How does a binder grip a surface where aromatic rings, which favor burial, lie beside charged groups that need water or a polar partner? That is the problem posed by this site on a DUF2129 domain-containing protein from Thermoactinomycetaceae.

The target sequence: MSIEIAERLGLAVWVKDLKAARSLGRMGNIHYVSKRLKYVFLYIDGRKADRMIPRIERMPFVTRVERSLRRELATEFHS

The starting design, an 85-residue minibinder: NDPYDISPDTMLLIVLDVGQSIIELARKYRLEEIEEEMNFILSKMKEAVAKIRAGEKADELQYYIDRVNALYGRIMRIIKELEAQ

Predicted starting complex, target first:
């Protein structure tokens, strides 16, 4: 049975430099990019979070990763 | 309790930042109705922040976060349509 369990986890990814932020698109779906505050809000597969968050955190341009426990579905602003 | 969990203060900062971007876009594209709606939401979020800082609960915060997300999707769709003309 296909279920509607939220498989997307929102992450605030704080960055030193937004130029490298495109590479985060390979890790998940980029929802929003803040030039003002230097973060990327990224949705990833929640089932892979334990592996993915440390990988993102270790990227040279990333300073901090914070996760939202909020379930977010892809909407028209994601497409 | 999870060390990666985003704090309520940080979540508010992000949502207010998105809201400010919506305001700027609405002004740029002369979307007066969206600008007015976003200003109203920002006013309500400021009230919610004040409650949190006073040690109170702001149960309405999730509702306004959801409205900001919906409004962001709406304005991005409108802009996409305008730029496709």

Structures and outcomes alike are computed here, not measured in an assay. Each round makes substitutions in the best binder so far, the baseline.

Does I14V at least match the baseline? Ile14, in the binder's first helix, rests against target Trp14 and Tyr39. No, predicted binding falls short. The variant has no reliable pose, but the shorter valine probably covers these rings less well.

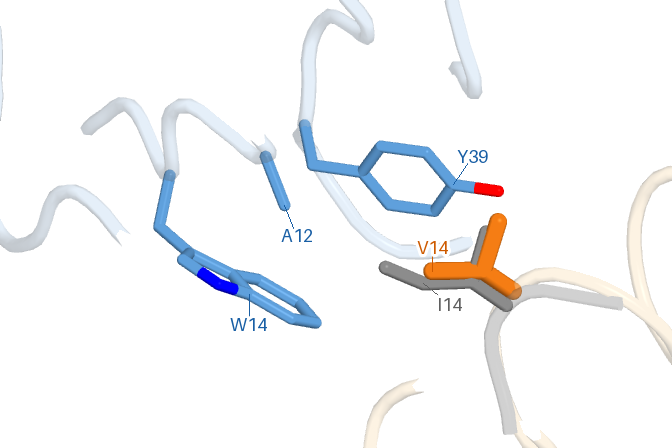
I14V beside target Ala12, Trp14 and Tyr39, with the old side chain gray, the new one orange and target residues blue. Only one of the repeated predictions is pictured each time, with dashes for its possible hydrogen bonds; some don't hold up in repeat predictions, and the text doesn't count them.

Does binding drop with D17Y? The binder's Asp17, also in the first helix, hydrogen-bonds to target Ser34 and Tyr39, forms a salt bridge with Arg36 and touches Leu37. Yes, predicted binding drops sharply. No dependable pose emerges; presumably a bulky, neutral ring cannot replace the carboxylate in this polar network.

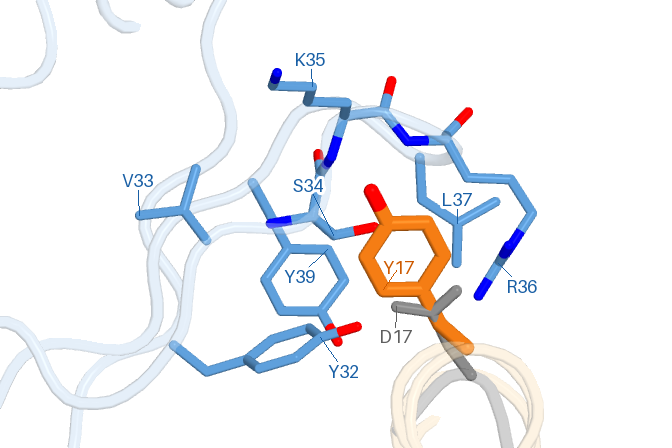
D17Y laid onto the baseline pose, near target Ser34, Arg36, Leu37 and Tyr39.

What is the likely effect of D5T/L13A? Asp5, in the binder's opening loop, pairs with target Arg67, while first-helix Leu13 leans on target Leu37. Likely a large loss in binding. The complex is too uncertain to read, and removing either the charge or the hydrophobic contact could be responsible.

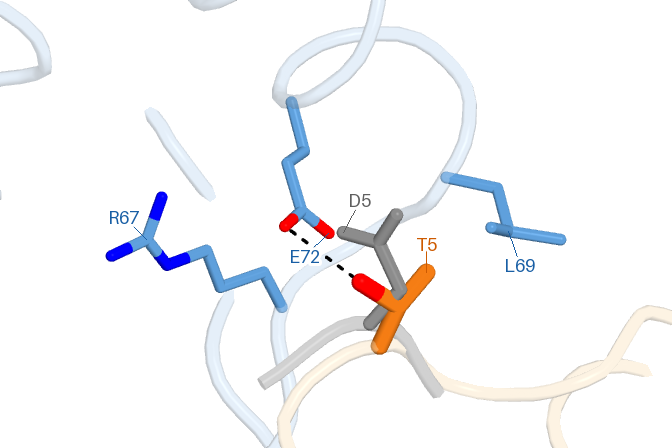
D5T beside target Arg67, Leu69 and Glu72.

Is N69Y/K80R harmful or helpful? In the binder's third helix, Asn69 grazes target His31, and Lys80 has no lasting target contact. Neither: the prediction is roughly neutral. Tyr69 lies against target His31 and Arg70, but the added contact brings no evident net benefit. The starting design remains the baseline.

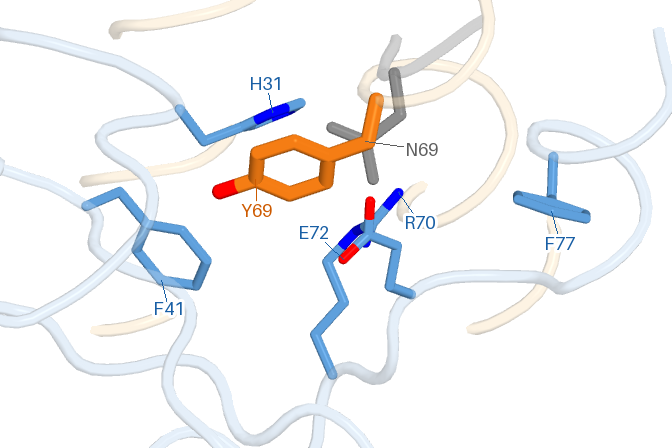
N69Y beside target His31, Phe41 and Arg70.

Would binding stay the same with D17E/G73L? The binder's Asp17 links target Ser34, Arg36 and Tyr39, while third-helix Gly73 has no regular partner. No, predicted binding would decrease greatly. No convincing pose results. Glutamate keeps the charge but may reach too far, though the bulk of Leu73 could also be to blame.

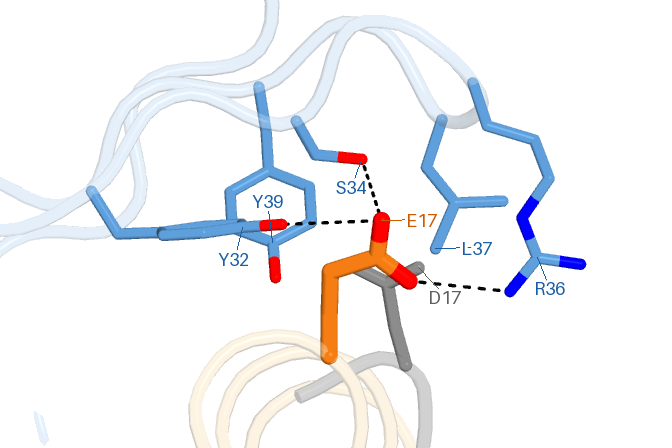
D17E among target Ser34, Arg36, Leu37 and Tyr39.

How does predicted affinity change with D5Y/I6M? The binder's Asp5 forms a salt bridge with target Arg67. Its neighbor Ile6 lies along target Glu66, Arg67 and Ser68, bonding backbone to backbone with the arginine. Predicted affinity rises, and this variant becomes the baseline.

Tyr5 hydrogen-bonds to target Arg67 and presses against it and Leu69. Met6 keeps the backbone bond and reaches target Ala12. The added packing may outweigh losses elsewhere, including binder Asp2's salt bridge to target Arg67 and binder Tyr4's hydrogen bond to target Glu57. Neither substitution can be credited alone.

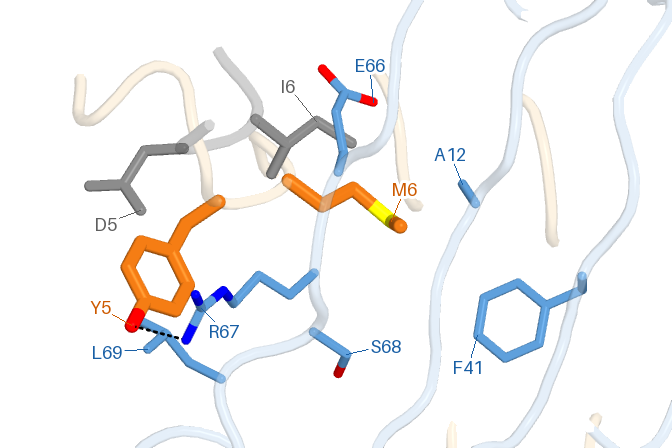
D5Y/I6M beside target Ala12, Glu66, Arg67 and Leu69.

Can V18I meet the bar this baseline sets? Val18, in the binder's first helix, sits against target Tyr32. Yes, predicted binding far surpasses it, and the substitution is kept.

Ile18 touches the same ring, but the pose shifts. Binder Thr10 now hydrogen-bonds to target Glu66, and binder Ile14 trades target Trp14 for Phe41. One extra carbon seems to seat the helix better, with effects well beyond its own position.

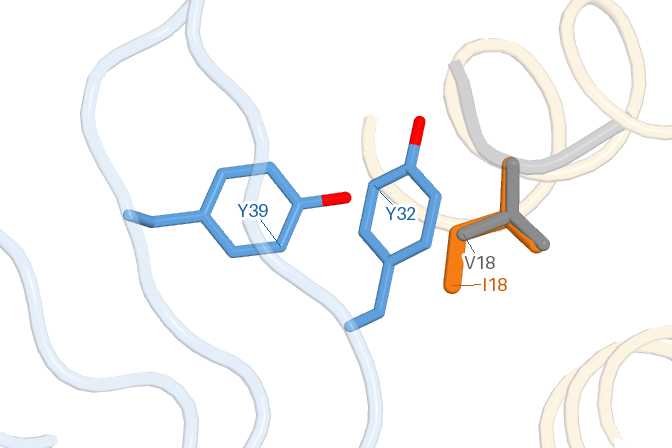
V18I beside target Tyr32 and Tyr39.

Does D17F lower binding? The binder's Asp17 still engages target Ser34, Arg36 and Tyr39. Yes, predicted binding falls steeply. The variant cannot be placed reliably, but phenylalanine's side chain offers neither charge nor hydrogen bonds, which probably leaves those polar groups unsatisfied.

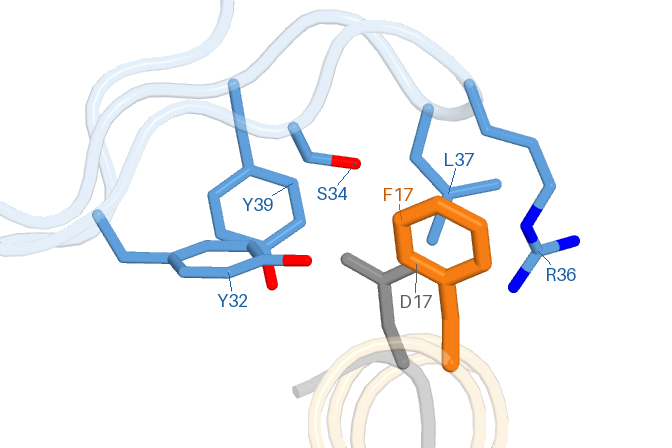
D17F laid onto the baseline pose, near target Ser34, Arg36 and Tyr39.

What should we expect from M6E/D17N? The binder's Met6 now touches target Leu11, Ala12, Phe41 and Glu66 through Ser68, while its Asp17 holds the network around target Arg36. Likely a major loss in binding. With no trustworthy pose, two explanations remain open: glutamate brings charge to a partly hydrophobic patch, and asparagine gives up the salt bridge.

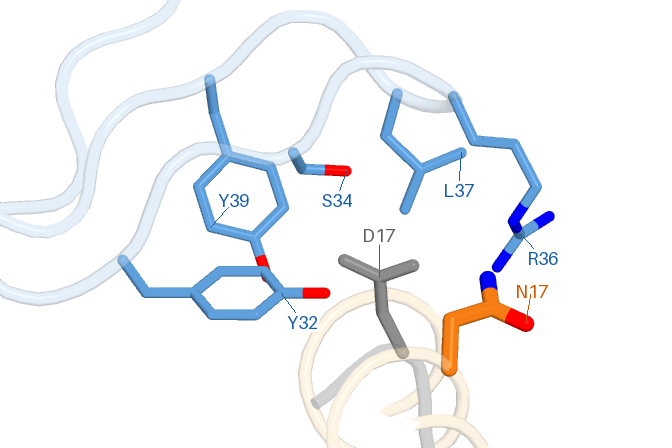
D17N laid onto the baseline pose, near target Ser34, Arg36 and Tyr39.

Does M6N help or harm the complex? The binder's Met6 spans the patch from target Ala12 and Phe41 to Arg67. It is predicted to be very harmful. Asn6 only brushes target Arg67, Ser68 and Leu69, and the backbone hydrogen bond is gone. A short polar side chain apparently cannot hold the loop in place.

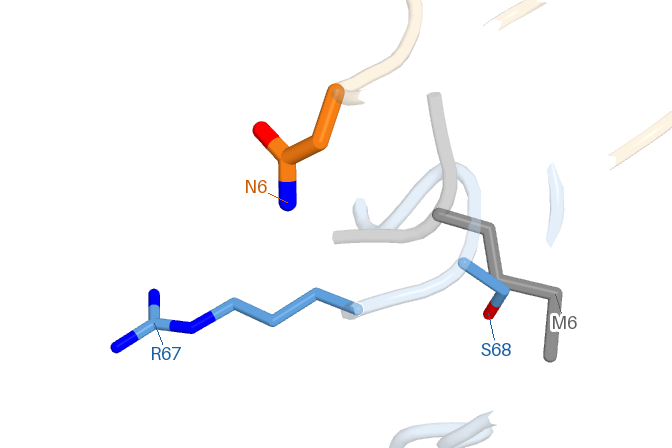
M6N near target Arg67 and Ser68, with the old binder laid onto the new pose.

If M6L/T10H were the only difference, would binding hold steady? The binder's Met6 covers that same patch, and its first-helix Thr10 hydrogen-bonds to target Glu66. No, it is predicted to decrease sharply. The pose is unresolved. Branched leucine may fit worse than flexible methionine, or histidine may crowd the glutamate.

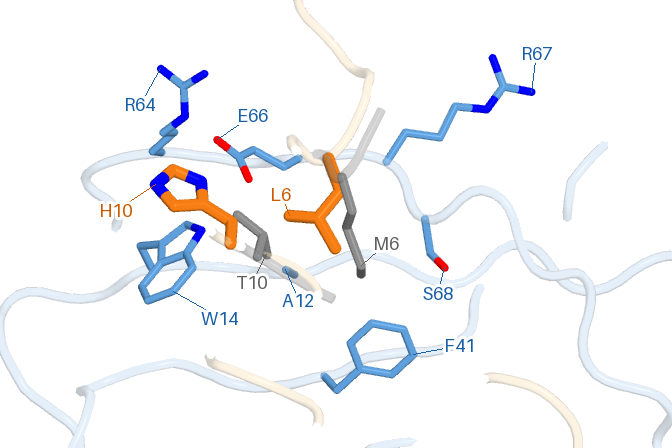
M6L/T10H beside target Ala12, Phe41, Glu66 and Arg67.

What happens to predicted affinity with I18L/Y72R? The binder's Ile18 and third-helix Tyr72 both contact target Tyr32, and Tyr72 also meets target His31. Predicted affinity falls a long way. No reliable structure shows why, but either substitution could disturb the packing around the target's tyrosine.

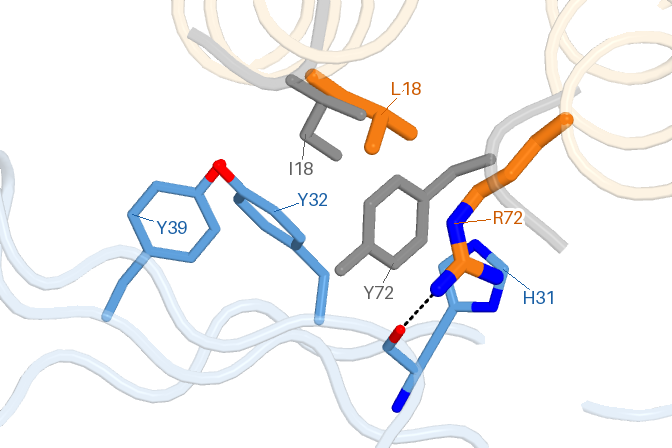
I18L/Y72R beside target His31, Tyr32 and Tyr39.

Is N1M at least as good as the baseline? Asn1, at the binder's tip, makes no consistent target contact. No, predicted binding falls far short. Met1 finds no partner either, yet the pose shifts, and binder Thr10 and Gln62 lose their respective hydrogen bonds to target Glu66 and the Leu69 backbone. The local contacts do not explain this.

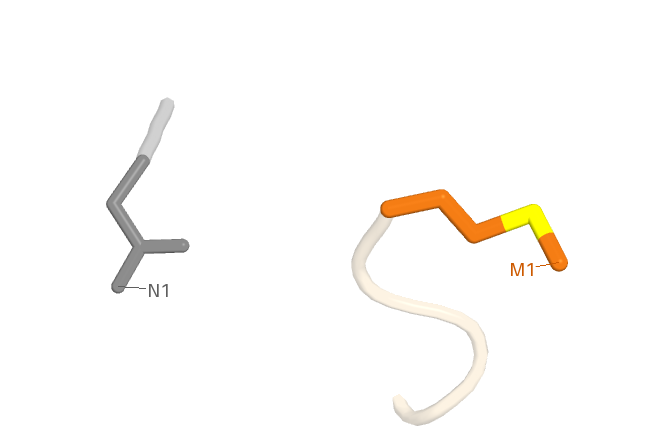
N1M with the old binder laid onto the new pose and no target residue close enough to draw.

Does binding decline with I14L/D17T? The binder's Ile14 rests on target Tyr39 and Phe41, and its Asp17 bonds to target Ser34, Arg36 and Tyr39. Yes, computed binding declines heavily. No clear pose forms. Losing the carboxylate would fit the other results at position 17, though leucine's different shape may contribute.

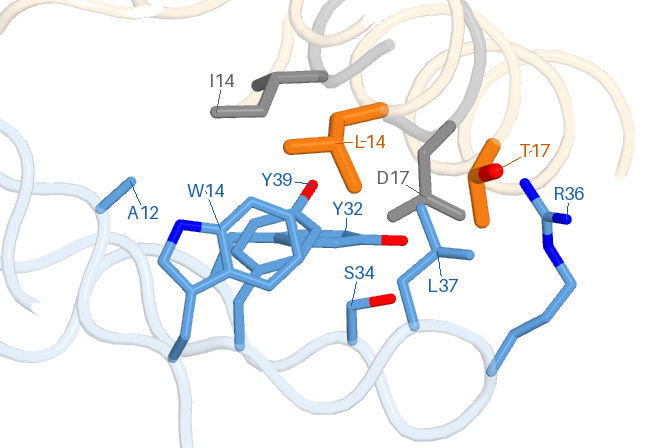
I14L/D17T laid onto the baseline pose, near target Trp14, Ser34, Arg36 and Tyr39.

What is E32P/I65F likely to do? Glu32, in the binder's second helix, has no stable target contact, and third-helix Ile65 just skims target Phe41. Likely a gain in binding, and both substitutions join the baseline.

Phe65 settles against target Phe41 and Ser68, while Pro32 stays out of steady contact. Binder Met6 releases target Ala12 and Phe41, and binder Thr10 loses its hydrogen bond. The larger ring plausibly fills a gap, although its effect is not separated from the proline's.

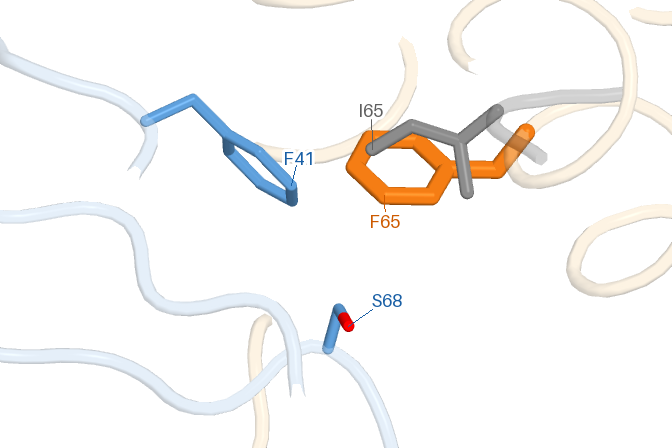
I65F beside target Phe41 and Ser68.

Is I18R good or bad for the complex? The binder's Ile18 lies against target Tyr32. The prediction is strongly unfavorable. Arg18 touches both target Tyr32 and Phe41, but binder Asn69 loses a hydrogen bond to target His31. Burying a charge among these rings probably costs more than the extra contact repays.

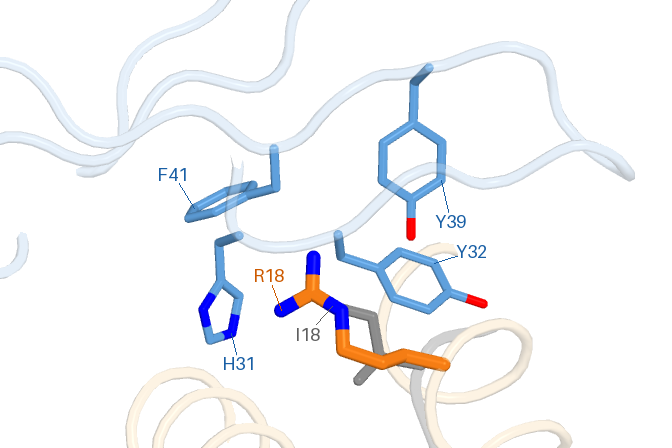
I18R among target His31, Tyr32, Tyr39 and Phe41.

Would I18N/F65W leave binding unchanged? The binder's Ile18 meets target Tyr32, and its Phe65 meets target Phe41 and Ser68. No, modelled binding would decrease greatly. Asn18 still touches target Tyr32, while Trp65 keeps only target Phe41, and binder Tyr4 and Asn69 lose contacts. A polar amide may suit the ring poorly, or tryptophan may be too large.

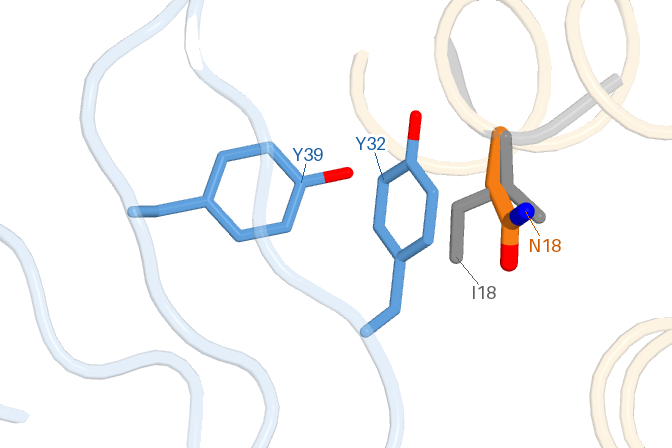
I18N beside target Tyr32 and Tyr39.

The best design overall carries D5Y/I6M/V18I/E32P/I65F. Its interface is modelled with confidence, and its predicted binding is far better than that of the starting design.

Its sequence: NDPYYMSPDTMLLIVLDIGQSIIELARKYRLPEIEEEMNFILSKMKEAVAKIRAGEKADELQYYFDRVNALYGRIMRIIKELEAQ

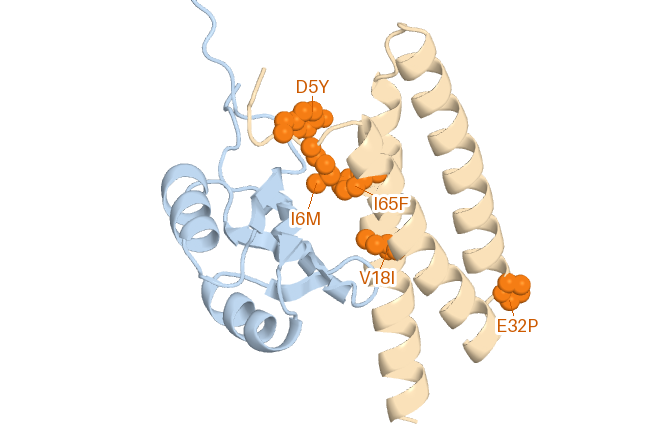
The final complex, with the target pale blue, the binder pale orange and side chains that differ from the start as orange spheres.

So what does this target want? The predictions favor aspartate at binder position 17, a short, charged partner for target Ser34, Arg36 and Tyr39. Every variant replacing it fares far worse, though only the aromatic replacements are tried alone. Nearby, they favor isoleucine over valine at binder positions 14 and 18, against the target's aromatic rings.

In the binder's loop, they favor Tyr5 and Met6 together, with the backbones of residues 4 and 6 hydrogen-bonded to target Arg67. On the third helix, the preferred design sets aromatic Phe65 against target Phe41 and Tyr72 against target His31 and Tyr32, though the evidence for both comes from paired substitutions.

The predictions argue against short polar side chains at binder position 6, charge at 18, and assuming that a residue without contacts, such as Asn1, is free to change.